# Fitting a minibinder to a Lactobacillaceae SAD domain-containing protein

How does a small protein grip a surface that combines charged side chains with nearly bare backbone? This site, on a threonyl/alanyl tRNA synthetase SAD domain-containing protein from Lactobacillaceae, presents arginines and lysines, a run of glycines, small hydroxyl-bearing residues and a few nonpolar ones.

Target sequence: MIKPTAYDNFEKLTCTTQIAEVKNGYYAFNETVFYGEKGGQLADHGTINGLQVIDLKWDHGTLYHKVGGDLHNPIHMQVDAQTRWINTTVQSAFHLLDGYYAHQPMKIIEVSANPDSEWYIVDTKQITTQQLADVEQWMNDVIHQDIQTSFSYVKGSEYPDKAYQKYPVVRLVHFGNINTQPCGTCHVNHTSQLQSFAIIGTAKVSTGTKIYITVNQVTTDRLKKDEQVLNDVANKLSINREQILPGISDLQAKNKKLKKQLKNYRQQLARITIQQIIMKNQAVNHIHISNTSDLSILAPQLLRQIKETKLILAQFENKTYFAIVSPQNMARDILARFHQAGEIRGGGSAQIVTGNTSVSGEQLSDLFKTIL

Starting 75-residue minibinder: MIVYQQTVKLDPDDPSQTFFFFALLDVDEDEDGDEESEEVRREFRRDLEEFLRENRDEVTENTIIEEEIYELDDD

The predicted pose of the binder on its target:
């Protein structure tokens, strides 16, 4: 009456079977070893008669398979071992974690079995580093103990939880005395098959704390990827890996020092330029700049040292840059007059306006002289 | 003298989209210096706000406004 399913041995990856039904381009078979996405477990990958499976679909307890061609009996199935192993081991990890957290002042409220982002959420925002270390150590202790998994089947009508009484058969998954719960997904045969368990980070979320994990091959793949990133960082810095953090700190310090030195040199150049402007004592002054911010260094210093409004012009990268420096508070009024003559970008206060234009410096000079 | 400077980079990748705003305060150590300083800063903020309003079509999520305060020497 009650039979083990094909999924009681997750390592069963092959079978030979017959077509039972063809429906809307999908095949059902007398027997299948494929698992379609259900109950939080992702779908298998693999082949049927050498054709890639492109979709798996559950309909009323029957799994339907789609491939990229026509199938003919006999049917030979091959499930991808790595996909099956990764998807199975994380399911078993969550059952073990349920067993752990049954004795904790928090509980698991959500899980993700996606190999790219495996995690669970506990319903507290306050979890300590020690609490994380404790569950990680416990999980690896269970893996090392190699506890045997077992399965049993009961009639749903006889099961104590009312939510399961509607099912004709309830499959129970047993991990020794750690956890027993209803589940239809694949599980390991014994706990050492998880290989390893690691907590790799946490994040606060609205419902609690999200705890990022890795299990079995995902742990190994993650380690290799992270090591490559660290090697790439070290290579970019031309340093040993162990020196990445000190190397970044040193680079930041050197950058800050260079910025300070550059500011000091630009201040010195501004003083020289200002002396030249004052000695010539002209209304319009043409200067050289190597950076558009050179005018910003010059303008406030110049303002302190002149009594008459001056226009400062510089050609840079095919534009005319200007500063209007006015101890007489005329800079905004002069800018307004400049706008009447052409397309001019600028802004500032009554004392200092800066800007740029495609209008030539000569044209701007002529206009300025007519305003004064 | 104290300089309040804001640098508005409407587009950080285009040097012609960088503009400078200055407020200069001749700091006095008596009590009136604080009140004068607040009025100068209010007018300075008004000038910046007017500029941003006039150029609102060019203000984006990438627009950067940098602020600094520094002293000028008496040379």
């Amino acid at each position: 009456m009650i039979k083990p399913t094909a999924y009681d041995n997750f390592e069963k990856l092959t079978c030979t079977t017959q077509i039972a039904e063809v429906k809307n381009g999908y095949y059902a078979f007398n027997e299948t070893v494929f698992y379609g996405e259900k109950g939080g477990q992702l779908a298998d990958h693999g082949t049927i008669n050498g054709l890639q499976v492109i979709d798996l679909k559950w309909d009323h307890g029957t799994l339907y398979h789609k491939v990229g061609g026509d199938l003919h009996n006999p049917i030979h199935m091959q499930v991808d071992a790595q996909t099956r192993w990764i998807n199975t081991t994380v399911q078993s990890a969550f059952h073990l974690l349920d067993g752990y957290y049954a004795h904790q002042p928090m509980k698991i409220i959500e899980v993700s079995a996606n190999p790219d982002s495996e995690w669970y959420i506990v319903d507290t925002k306050q979890i300590t580093t020690q609490q994380l270390a404790d569950v990680e150590q416990w999980m690896n202790d269970v893996i090392h103990q190699d506890i045997q998994t077992s399965f049993s089947y009961v009639k749903g009508s006889e099961y104590p939880d009312k939510a399961y009484q509607k099912y004709p058969v309830v499959r129970l998954v047993h991990f020794g005395n750690i956890n027993t719960q209803p589940c239809g997904t694949c599980h390991v045969n014994h706990t050492s098959q998880l290989q390893s368990f690691a907590i790799i980070g946490t994040a606060k979320v609205s419902t609690g704390t999200k705890i990022y994990i890795t299990v079995n091959q995902v742990t190994t793949d993650r380690l290799k990827k992270d090591e490559q990133v660290l090697n790439d960082v070290a290579n970019k810095l031309s340093i040993n890996r162990e020196q990445i953090l000190p190397g970044i700190s040193d680079l930041q310090a050197k950058n800050k020092k260079l910025k300070k030195q550059l500011k000091n040199y630009r201040q010195q150049l501004a003083r020289i330029t200002i002396q030249q402007i004052i000695m010539k004592n002209q209304a319009v002054n043409h200067i050289h700049i190597s950076n558009t911010s050179d005018l910003s260094i010059l303008a406030p210093q110049l303002l302190r040292q002149i009594k008459e409004t001056k226009l400062i012009l510089a050609q840079f990268e095919n534009k005319t840059y200007f500063a209007i420096v006015s101890p007489q508070n005329m800079a905004r009024d002069i800018l307004a007059r400049f706008h009447q003559a052409g397309e001019i970008r600028g802004g500032g206060s009554a004392q200092i306006v800066t800007g740029n234009t495609s209008v030539s410096g000569e044209q701007l000079s002529d206009l300025f002289k007519t305003i004064l | 003298m104290i300089v309040y400077q804001q640098t508005v980079k409407l587009d950080p990748d285009d040097p012609s989209q960088t503009f400078f705003f200055f407020a200069l305060l001749d700091v006095d150590e008596d009590e009136d210096g604080d009140e004068e300083s607040e009025e100068v800063r209010r007018e300075f903020r008004r000038d910046l706000e007017e500029f941003l309003r006039e150029n609102r079509d060019e203000v984006t999520e990438n627009t950067i406004i940098e602020e600094e305060i520094y002293e000028l020497d008496d040379d």

All complexes here are computer models, and the binding outcomes are predicted from them rather than measured. Each variant is built from and compared with the baseline, the best design so far.

1. L24F enlarges the binder's Leu24, which sits in its second strand against target Pro300 and Leu303. Predicted binding is essentially unchanged, so the baseline stays. The ring also reaches target Gln351 and Ile352, but the binder loses touch with target Thr292 and Gln301 elsewhere, perhaps offsetting the gain.

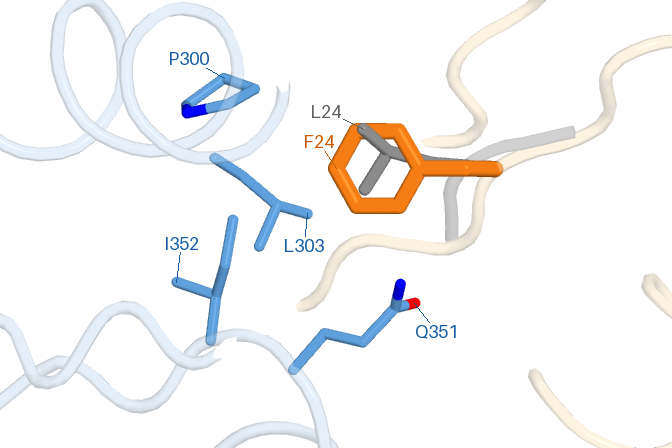
L24F beside target Pro300, Leu303, Gln351 and Ile352, with the old side chain gray, the new one orange and target residues blue. In every panel, a dashed line is a polar contact in that particular model; the discussion ignores those that don't recur across predictions.

2. D28G removes the side chain of Asp28, a binder loop residue with no lasting target contact. The mutation is predicted to be neutral and is not kept. Gly28 makes no stable contact either, which suggests the interface depends little on this position.

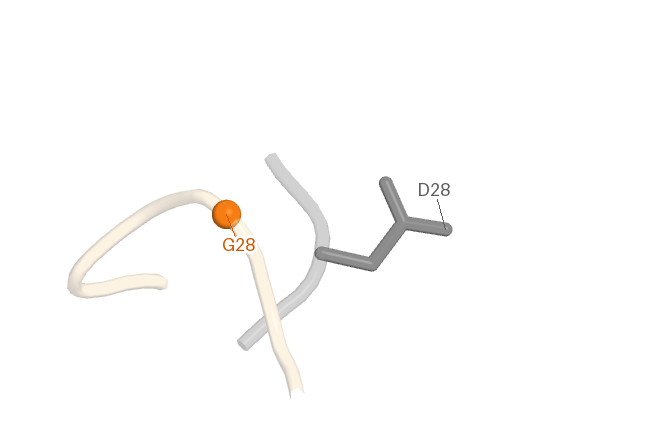
D28G, with no target residue near enough to show.

3. F51Q and L72D make two nonpolar binder residues polar: Phe51, in the first helix, rests on target Gly346, while loop residue Leu72 meets target Pro300, Gln301 and Arg304. The pair is predicted to impair binding greatly and is discarded. Gln51 hydrogen-bonds to the backbone of target Gly348, and Asp72 forms a salt bridge with Arg304 but leaves Pro300 and Gln301. Binder Glu50 also loses its salt bridge to target Arg332. The new polar bonds probably cannot repay the lost nonpolar packing, though neither mutation can be blamed individually.

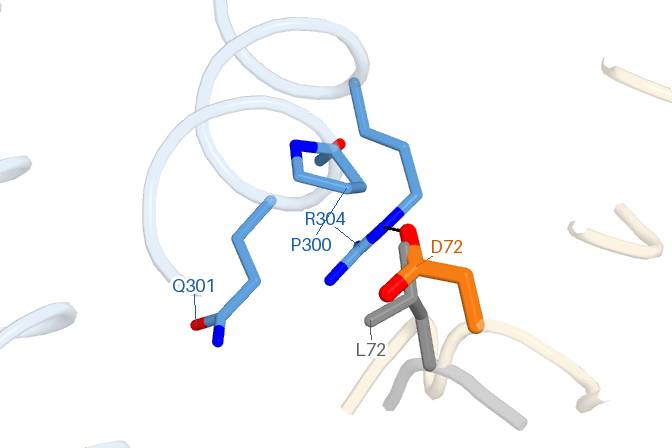
L72D with target Pro300, Gln301 and Arg304.

4. P15Y replaces a binder loop proline that only grazes target Thr292, Glu317 and Tyr321. This variant is predicted to impair binding, and the baseline stands. Tyr15 settles against Thr292, so the contacts do not explain the loss. Proline's restricted backbone may help shape the loop.

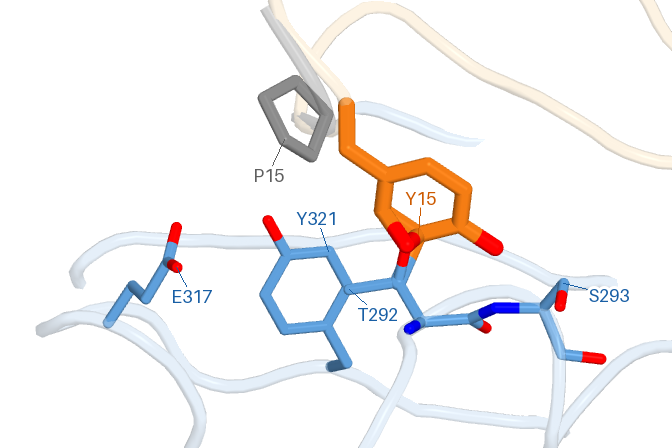
P15Y near target Thr292, Ser293, Glu317 and Tyr321.

5. L24V shortens the binder's strand leucine beside target Pro300 and Leu303. Little changes in predicted binding, and leucine stays. Val24 reaches only Leu303, suggesting that contact with Pro300 from this position is dispensable.

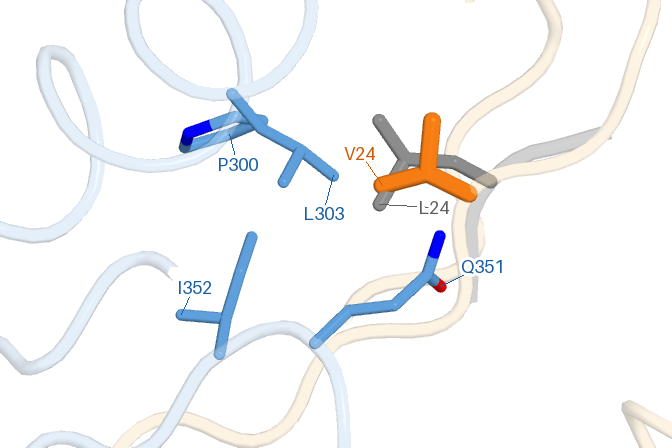
L24V with target Pro300, Leu303, Gln351 and Ile352.

6. Q17Y puts an aromatic ring in the binder loop where Gln17 hydrogen-bonds to target Arg345. It is predicted to improve binding and becomes the baseline. Tyr17 both hydrogen-bonds to Arg345 and lies against it. Binder Ser16 gains a hydrogen bond to the same arginine, while binder Asn55 and Glu58 release it. Tyrosine likely suits arginine because it offers a broad face as well as a polar group.

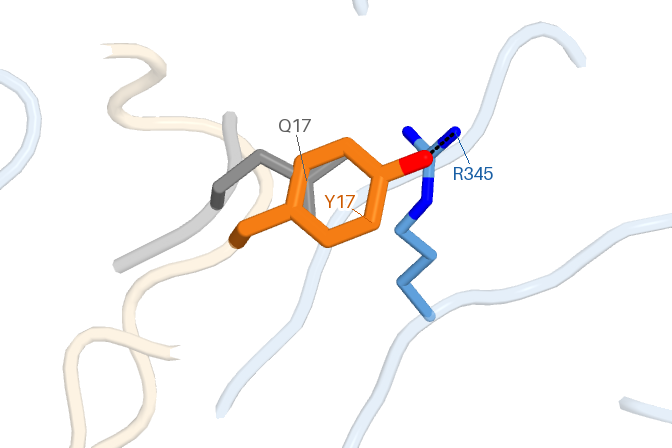
Q17Y beside target Arg345.

7. D47N neutralizes Asp47 in the binder's first helix, which forms a salt bridge with target Arg332 and touches target Ser349. Binding is predicted to be impaired, so aspartate is retained. Asn47 merely brushes target Arg332, Gly348 and Ser349. Because the two side chains are nearly the same size, the missing charge is the likely cause.

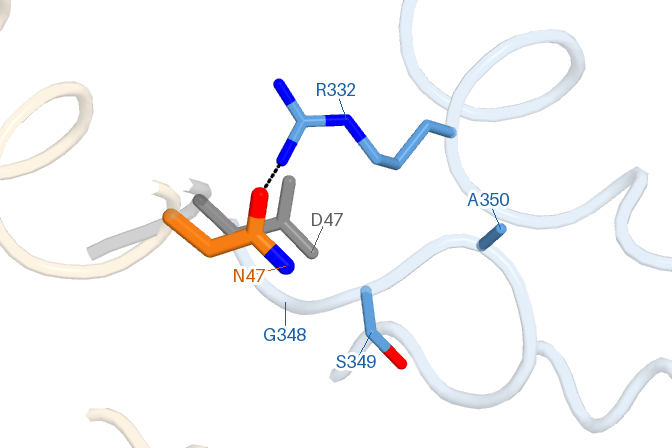
D47N near target Arg332, Gly348, Ser349 and Ala350.

8. F21Y adds a hydroxyl to Phe21, which extends from the binder's second strand over target Gly347 and Gly348. The addition is predicted to impair binding and is dropped. Tyr21 keeps both contacts and even hydrogen-bonds to the Gly348 backbone, so contacts alone give no explanation. Stripping water from the hydroxyl may cost more than the bond returns.

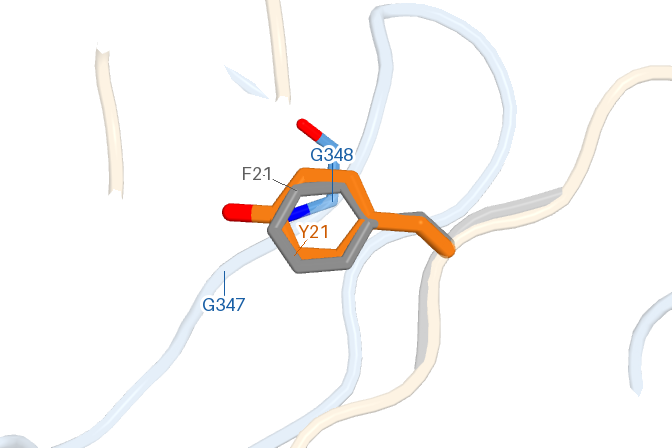
F21Y with target Gly347 and Gly348.

9. P15L and F20T alter the binder's loop residue Pro15, now against target Thr292, and its strand residue Phe20, which covers target Ser293, Ser296 and Thr354. Together they are predicted to impair binding severely, and neither is kept. Leu15 still meets Thr292, while Thr20 hydrogen-bonds to Ser296 but no longer covers Ser293 or Thr354. Lost ring surface, lost proline rigidity or both could be responsible.

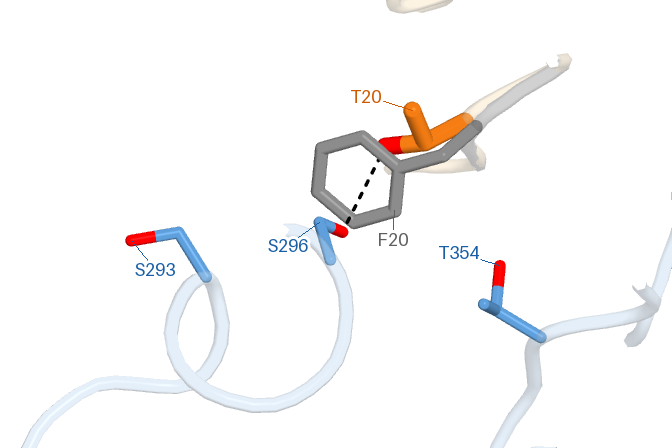
F20T with target Ser293, Ser296 and Thr354.

10. F20Y adds a hydroxyl to that same binder ring over target Ser293, Ser296 and Thr354. Predicted binding improves, making this variant the baseline. Tyr20 touches the same residues, so no new contact accounts for the gain. A ring with a polar tip plausibly suits this hydroxyl-rich patch while preserving coverage.

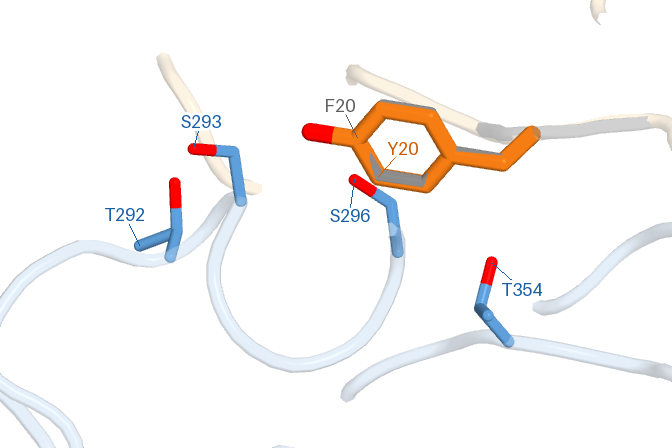
F20Y among target Thr292, Ser293, Ser296 and Thr354.

11. M1V and L48I change the binder's N-terminal Met1, which leans on target Arg304, and Leu48, a first-helix residue without persistent target contact. The combination is predicted to improve binding, and both mutations join the baseline. Val1 still meets Arg304 and Ile48 still has no stable target partner, leaving the gain unexplained. Subtle repacking of the binder is possible, but the two effects cannot be separated.

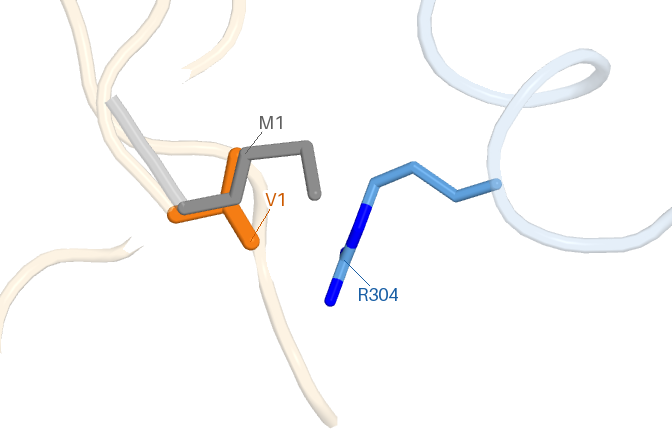
M1V beside target Arg304.

12. L24F returns on this baseline, where binder Leu24 touches target Pro300 and Arg304. The prediction is about the same as for leucine, which remains. Phe24 keeps Pro300 and exchanges Arg304 for target Leu303 and Ile352, apparently an even trade.

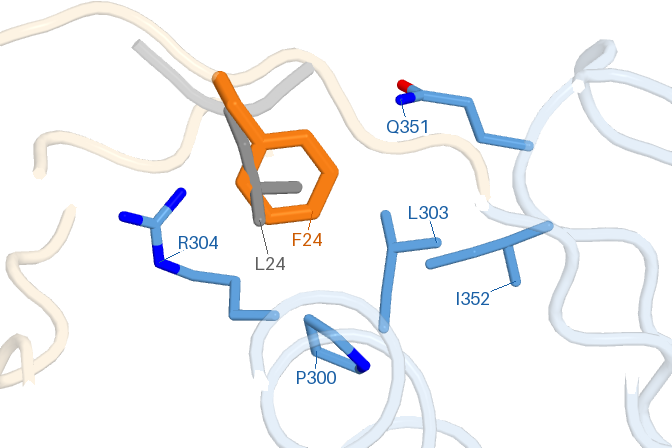
L24F with target Pro300, Leu303, Arg304, Gln351 and Ile352.

13. D30G removes a carboxylate from a binder loop, at a position with no sustained target contact. No appreciable change in binding is predicted, and the baseline holds. Gly30 also lacks a stable partner, so this charge probably contributes little to the interface.

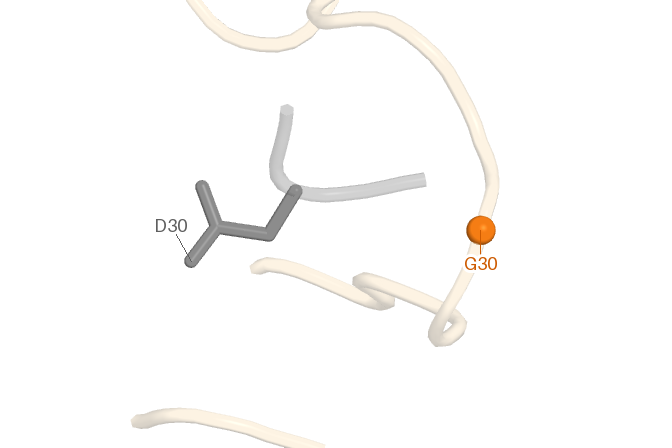
D30G, with the old binder overlaid on the new pose and no target residue near enough to show.

The best design carries M1V, Q17Y, F20Y and L48I. Together they are predicted to improve binding greatly over the start, and the interface is modeled with confidence.

Final sequence: VIVYQQTVKLDPDDPSYTFYFFALLDVDEDEDGDEESEEVRREFRRDIEEFLRENRDEVTENTIIEEEIYELDDD

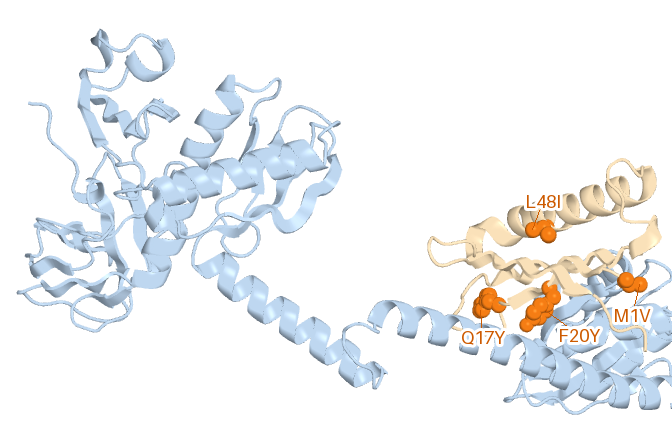
The final complex, with the target pale blue, the binder pale orange and side chains that differ from the start as orange spheres.

For this target, the predictions favor an aromatic core in and just before the binder's second strand. Tyrosine is preferred at position 17, against target Arg345, and at position 20, over the target's serine and threonine patch, whereas phenylalanine fares better at position 21, over the glycines. Binder Phe19 and Phe22 complete this surface, although neither is varied. Position 24 accepts valine, leucine or phenylalanine about equally.

Around the core, the models pair binder acids with basic target residues: Asp47 and Glu50 with Arg332, Glu68 with Lys263, Asp73 with Arg271, and Asp74 with Arg304. Of these acids only Asp47 is tested, and its charge appears to matter. The predictions also favor keeping binder Pro15 and adopting Val1 and Ile48 together. They argue against making binder Phe51 and Leu72 polar at once, and against assuming that an extra hydrogen bond or salt bridge will make up for lost packing.